Biochemist: The target is a DUF1844 domain-containing protein from Actinomycetota, possibly just one domain of it. Where does the minibinder sit?

Structural biologist: On a mostly helical surface, where hydrophobic patches lie among charged and polar side chains. All structures and binding effects here are computed, with no experimental test behind them.

Biochemist: The target sequence is: MSEDEAKAGEHERLARELAEEFRRLRVEDLLVQTLVTVSSIGYRRLGLTEDTREARDLAQARLAIETMRALTPVLESLVPAELIRDFNQSVANLQLTYASVASEEAAPGDHATETKDEEPADGEG

The starting binder is: SEEEKEIIRILKAIYKFQKDDMIDFYDYQKKKRGGKEPGPEEKKAEEKLERLIKLKELIIEYLDTLL

Predicted starting complex, target first:
Amino acid sequence: MSEDEAKAGEHERLARELAEEFRRLRVEDLLVQTLVTVSSIGYRRLGLTEDTREARDLAQARLAIETMRALTPVLESLVPAELIRDFNQSVANLQLTYASVASEEAAPGDHATETKDEEPADGEG
Amino acid sequence: SEEEKEIIRILKAIYKFQKDDMIDFYDYQKKKRGGKEPGPEEKKAEEKLERLIKLKELIIEYLDTLL
């Protein structure tokens, strides 16, 4: 069997399997995928690691958080409760982390510099 | 054409990104159990995630047949 014939056979098999999966898709399946992906992008846009710092975009992180908050309640009766708990936990963590990063962006010197009042009160007061 | 193949490679990368996200989430579910057998709710969640991962795998394999 030539390489082209084997590839064509594989293509036809995969097309049939995909058609079967598409017929089985439910709306909540797409929403679960969406929430997992939106969560991942949200964490990346917070730029918490060295390799994501350049990708930091707090407006995108905020959009991810708001999207998850809006969509997770829709799924409560449609998917296993374990997934709902995990999505809610992710939202809470993203919100707390967003607030921390947003605070650092607004006042970057607060954590890097600690000033002591080293001036002695010469007893003038 | 080479342009069409480049578009297919980009699509593969996008679906691989989504697949890897789902796998990480699936592995997190299993790690939470610490090796214990899944309860009914955990089993339902894992089955749903497995179906979604399989879908991404099928899409990626299909795109490979176009290269």

Round one makes M22Q/L67V. Binder M22 rests against target Q33 and V36, while terminal L67 grazes target K7. What happens?

Structural biologist: The modelled interaction gets much weaker. Q22 hydrogen-bonds to the backbone of target Q33 but leaves V36, and V67 gains a backbone hydrogen bond to target K7. Contacts with target P80, A81 and L83 are lost elsewhere, suggesting a shifted fit. The starting design remains the current lead.

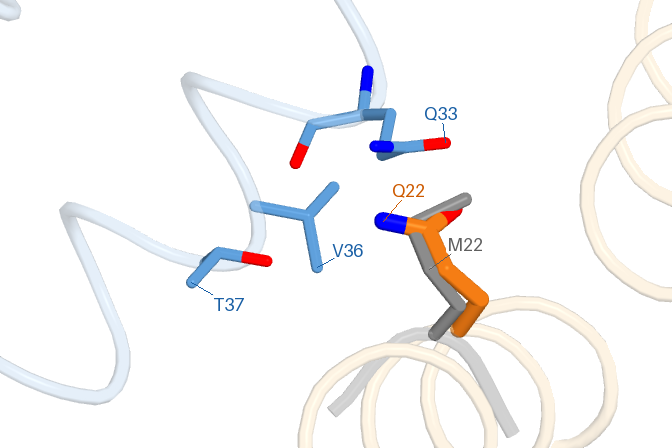
M22Q near target Q33, V36 and T37, with the old side chain gray, the new one orange and target residues blue. In every panel, a dashed line is a polar contact in that particular model; the text counts only contacts that most of the models share.

Biochemist: What about K44Q/Y62Q? Binder K44 touches target P80, and Y62 covers target H11, L14, A15 and L18.

Structural biologist: The pair is expected to reduce affinity sharply, and is dropped. No reliable binding position emerges. Losing the ring from that largely hydrophobic patch is a plausible cause, though neither substitution is isolated.

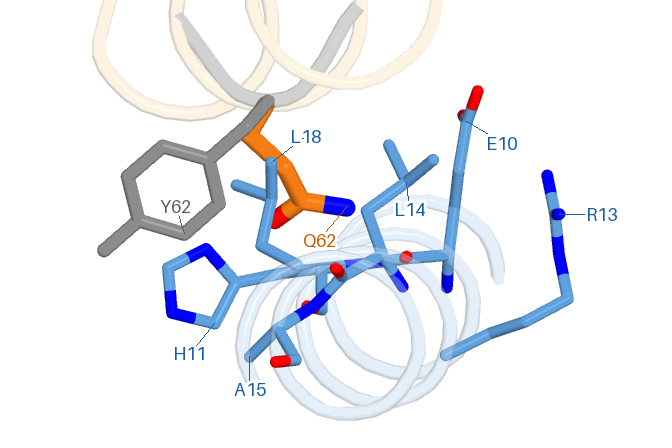
Y62Q laid onto the earlier design's pose, near target H11, L14, A15 and L18.

Biochemist: Next is Q18N/M22V. Binder Q18 only brushes target Q33 and T37, and M22 lies against Q33 and V36.

Structural biologist: The modelled interaction gets stronger, making this the current lead. N18 settles against target Q33 with a backbone hydrogen bond, while V22 keeps only faint contact. Shorter side chains may let the helix sit closer, but the credit belongs to the pair.

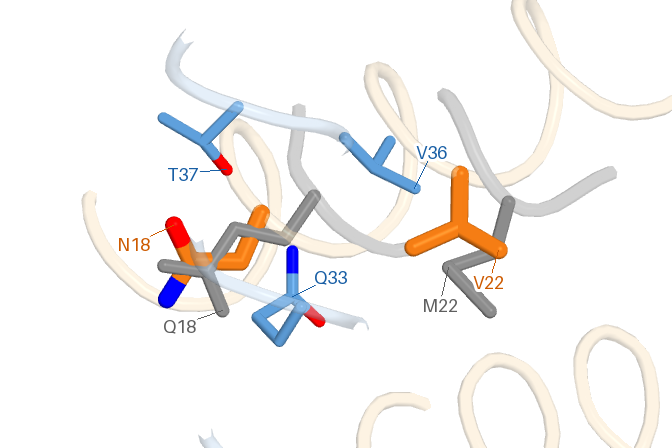
Q18N/M22V beside target Q33, V36 and T37.

Biochemist: And K48L? Binder K48 forms a salt bridge with target D29.

Structural biologist: It is expected to enhance affinity, and joins the current lead. L48 nestles against target V32 and V79, while binder R51 picks up a salt bridge to D29, despite nearing the target's positive R26. Leucine probably suits those valines better, with a neighbor supplying the charge pairing.

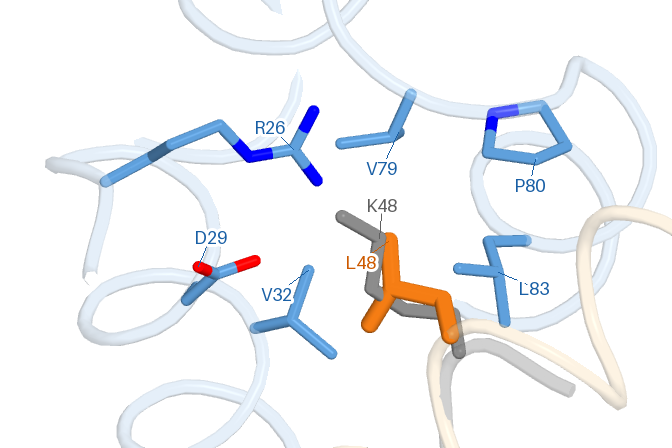
K48L among target D29, V32, V79 and L83.

Biochemist: How does L11K fare? Binder L11 has no consistent contact with the target.

Structural biologist: The modelled interaction gets far weaker, so leucine stays. K11 makes no lasting contact either, yet the binder loses contacts with target Q33, L83 and F87. The leucine may support the binder's own fold, an effect the interface contacts cannot establish.

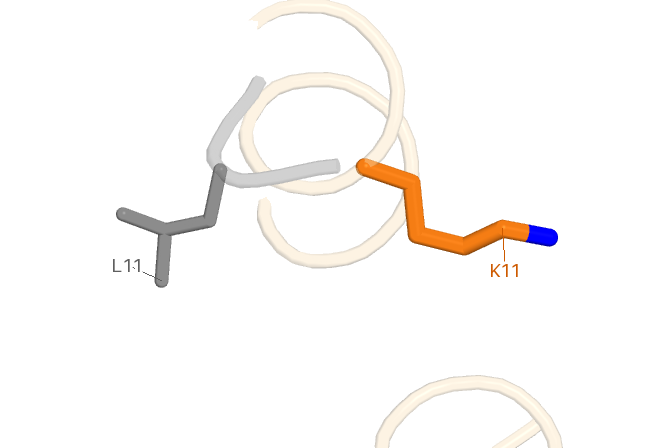
L11K, with the old binder laid onto the new pose and no target residue close enough to draw.

Biochemist: Then comes L58R, where the binder's leucine leans on target E17 and L18.

Structural biologist: That is expected to reduce affinity, and is set aside. R58 gains a salt bridge with target E21 but gives up the leucine's packing. An exposed ion pair competes with water and probably cannot repay that loss.

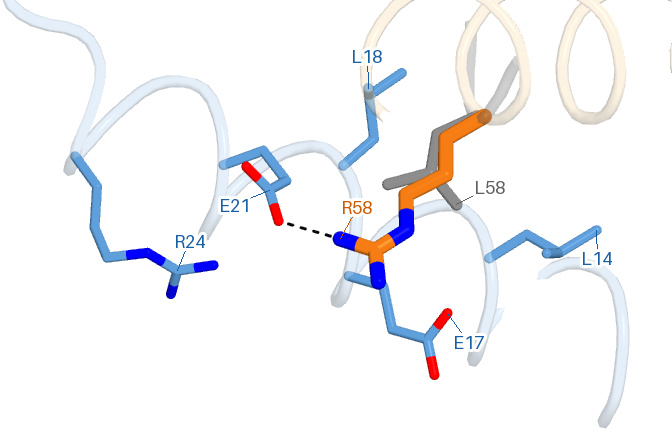
L58R near target E17, L18 and E21.

Biochemist: What of A45L/L55D? Binder A45 fits against target P80, E82 and L83, and L55 skims target L18, E21 and L25.

Structural biologist: The modelled interaction gets much weaker, and both are discarded. L45 keeps the same neighbors, while D55 puts negative charge beside target E21. Contacts with target Q33, V79 and F87 disappear. Crowding, repulsion or both could be responsible.

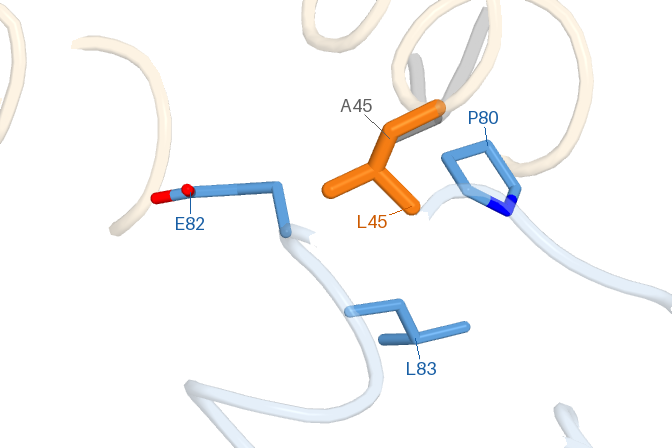
A45L against target P80, E82 and L83.

Biochemist: Consider Q29N/Y62E. Binder Q29 hydrogen-bonds to target D86, and Y62 spans the patch from target H11 to L18.

Structural biologist: The expected effect is reduced affinity, so the current lead stands. N29 preserves the D86 bond. E62 hydrogen-bonds to target H11 but loses A15 and L18, and binder T65 loses its own H11 bond. Poorer hydrophobic coverage is the likelier cause, though the substitutions come together.

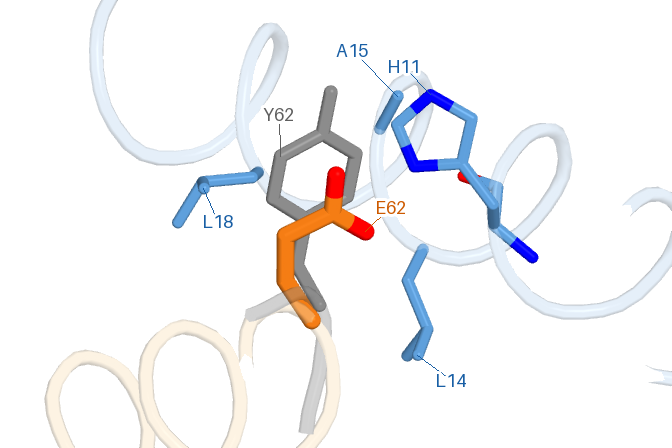
Y62E beside target H11, L14, A15 and L18.

Biochemist: What does K44N do, given binder K44's contact with target P80?

Structural biologist: The modelled interaction is essentially unchanged, and it is not kept. N44 still touches P80, while binder E41 trades its backbone bond to target A81 for a salt bridge with target R85. Lysine seems dispensable here, which points toward Y62Q as the problem in round two.

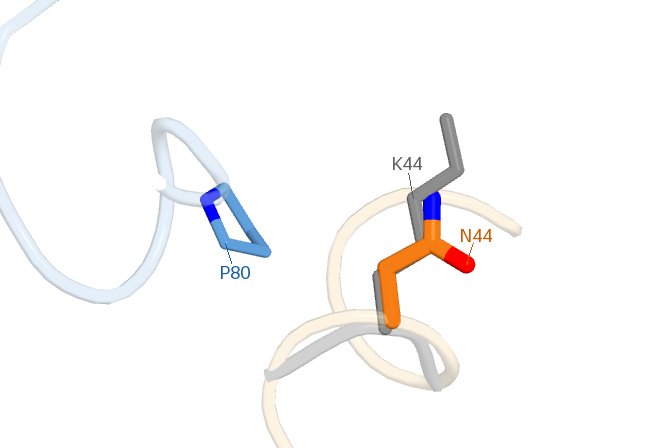
K44N next to target P80.

Biochemist: Now Q29V/L49Y. Binder Q29 bonds to target D86, and L49 touches target L83.

Structural biologist: Expected affinity holds about level, so neither is adopted. V29 touches D86 without bonding, while Y49 keeps L83 and hydrogen-bonds to D86. Binder K32 loses its salt bridges to target E82 and D86. Gains and losses may cancel.

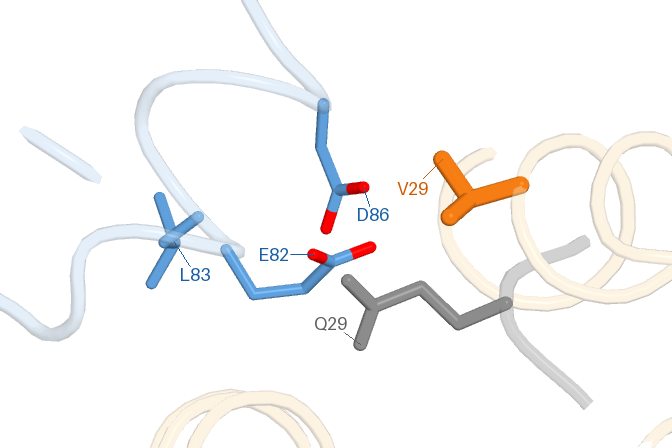
Q29V near target E82, L83 and D86.

Biochemist: How about D21N/F25L/E61K? Binder D21 hydrogen-bonds to target S40, F25 contacts target V36, L83, D86 and F87, and E61 meets target L14.

Structural biologist: The modelled interaction gets stronger, and all three enter the current lead. N21 keeps the S40 bond and adds packing, binder L25 retains only D86, and K61 still meets L14. Binder N18 gains a hydrogen bond to target T37. Removing negative charge may suit this acidic target, but no substitution can be credited alone.

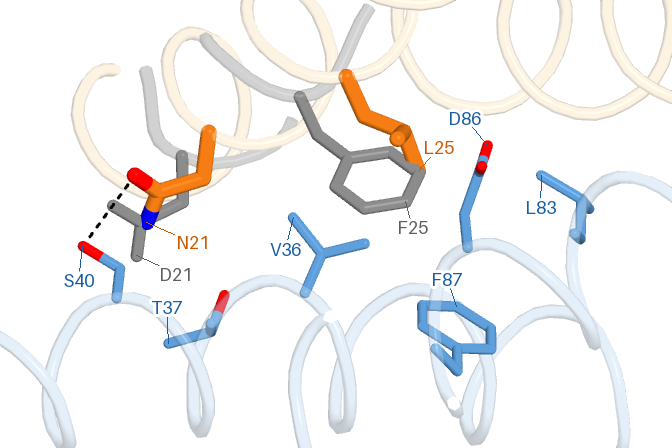
D21N/F25L near target V36, S40, L83, D86 and F87.

Biochemist: And Q29L/Y62F? Binder Q29 has its bond to target D86, and Y62 lies over target H11, L14, A15 and L18.

Structural biologist: The modelled interaction hardly moves, leaving the current lead in place. L29 shifts to target E82, and F62 covers the same patch as tyrosine. Alongside the glutamine and glutamate variants, this suggests the ring matters more than its hydroxyl.

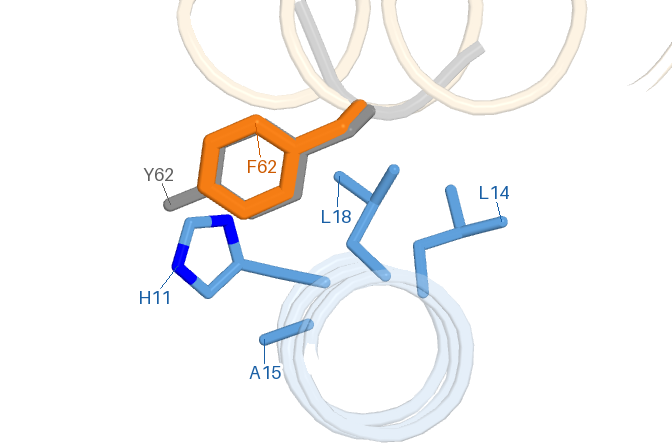
Y62F over target H11, L14, A15 and L18.

Biochemist: What follows from L52I? Binder L52 sits against target D29 and V32.

Structural biologist: It is expected to reduce affinity, so leucine is retained. I52 keeps V32 but swaps D29 for target Q33, and binder N18 loses its backbone bond to Q33. Since both residues are hydrophobic, shape probably matters: isoleucine branches closer to the backbone.

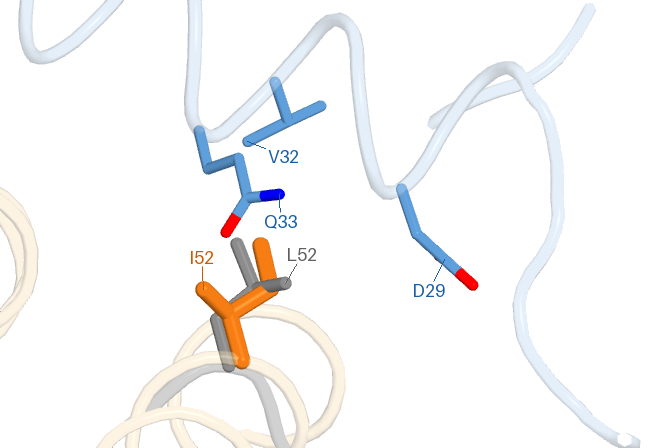
L52I beside target D29, V32 and Q33.

Biochemist: Take Q29W/R51Q/L52F. Binder Q29 bonds to target D86, and L52 touches target D29 and V32. Binder R51, near target R26, pairs with D29 and bonds to target R24's backbone.

Structural biologist: The modelled interaction gets far weaker, and none is kept. W29 spreads over target E82, L83 and D86, still hydrogen-bonding, and F52 adds target Q33. But Q51 loses its hold on the target, and binder N18 and K32 lose bonds to Q33 and D86, respectively. Added bulk and the missing arginine could each contribute.

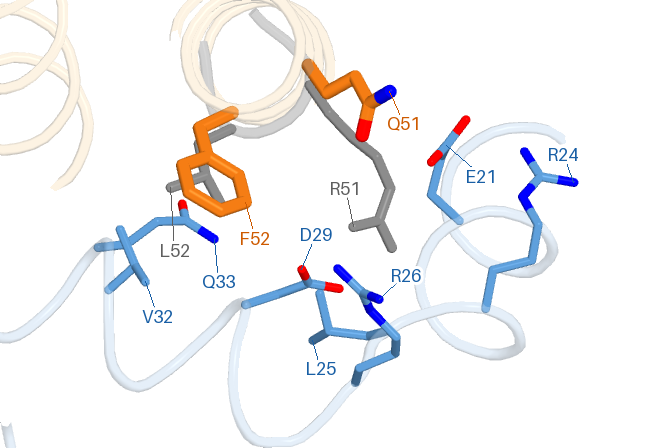
R51Q/L52F near target R24, R26, D29, V32 and Q33.

Biochemist: What about F17T/L52K? Binder F17 rests on target I41, and L52 on target D29 and V32.

Structural biologist: They are expected to reduce affinity greatly, and are rejected. The prediction yields no dependable arrangement of the complex. Both replace hydrophobic side chains facing hydrophobic partners, so either might be responsible.

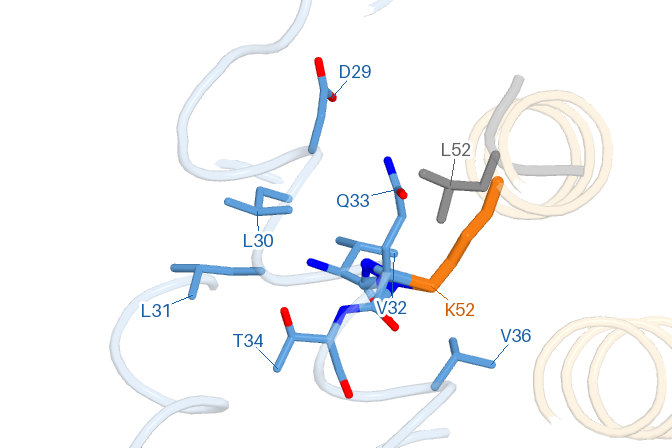
L52K near target D29, V32 and Q33.

Biochemist: And Q29I alone, replacing the binder glutamine that bonds to target D86?

Structural biologist: Expected affinity stays about the same, and it is not carried forward. I29 only grazes target E82, L83 and D86. That hydrogen bond apparently contributes little, consistent with the valine and leucine rounds.

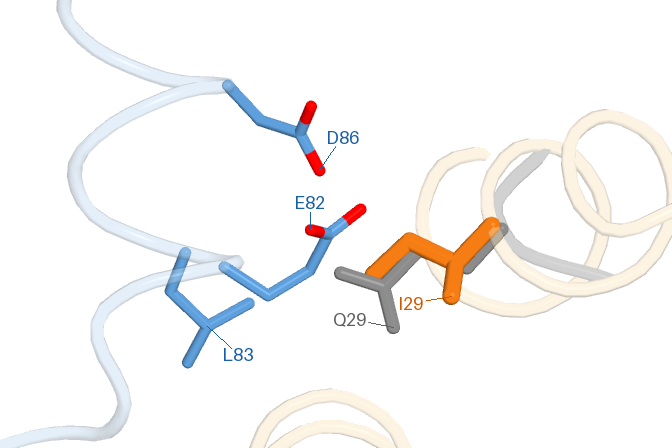
Q29I near target E82, L83 and D86.

Biochemist: Which design is best overall?

Structural biologist: The one carrying Q18N/D21N/M22V/F25L/K48L/E61K. Its interface is confidently predicted, and its modelled interaction is much stronger than the starting design's.

Its sequence is: SEEEKEIIRILKAIYKFNKDNVIDLYDYQKKKRGGKEPGPEEKKAEELLERLIKLKELIIKYLDTLL

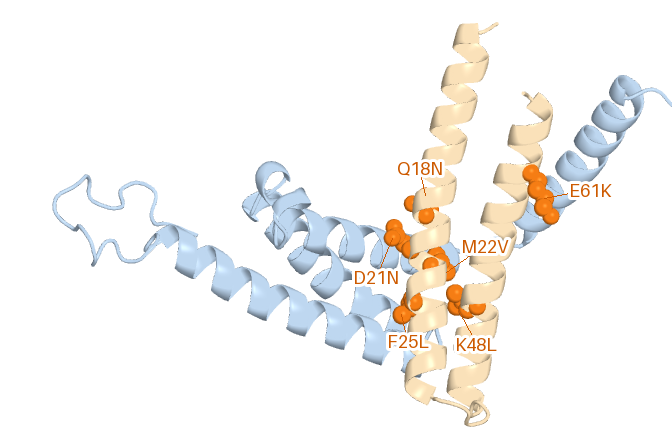
The final complex, with the target pale blue, the binder pale orange and side chains that differ from the start as orange spheres.

Biochemist: So what does this target want from a binder?

Structural biologist: The predictions favor well-fitted hydrophobic side chains along the binder's second helix: leucine at 48 against target V32 and V79, leucine at 52 against V32, leucine at 58 against target L18, and an aromatic ring at 62 over target H11, L14, A15 and L18.

On evidence from combined substitutions, they also favor binder asparagines at 18 and 21 facing target Q33, T37 and S40, accompanied by V22, L25 and K61. Binder F17, A45 and R51 are sensible to keep, while positions 29 and 44 look more tolerant.

They disfavor reshaping binder L52, trading packing at 58 or 62 for polar bonds, and putting lysine at 11, even away from the interface. Negative charge at binder position 55, beside target E21, also looks risky.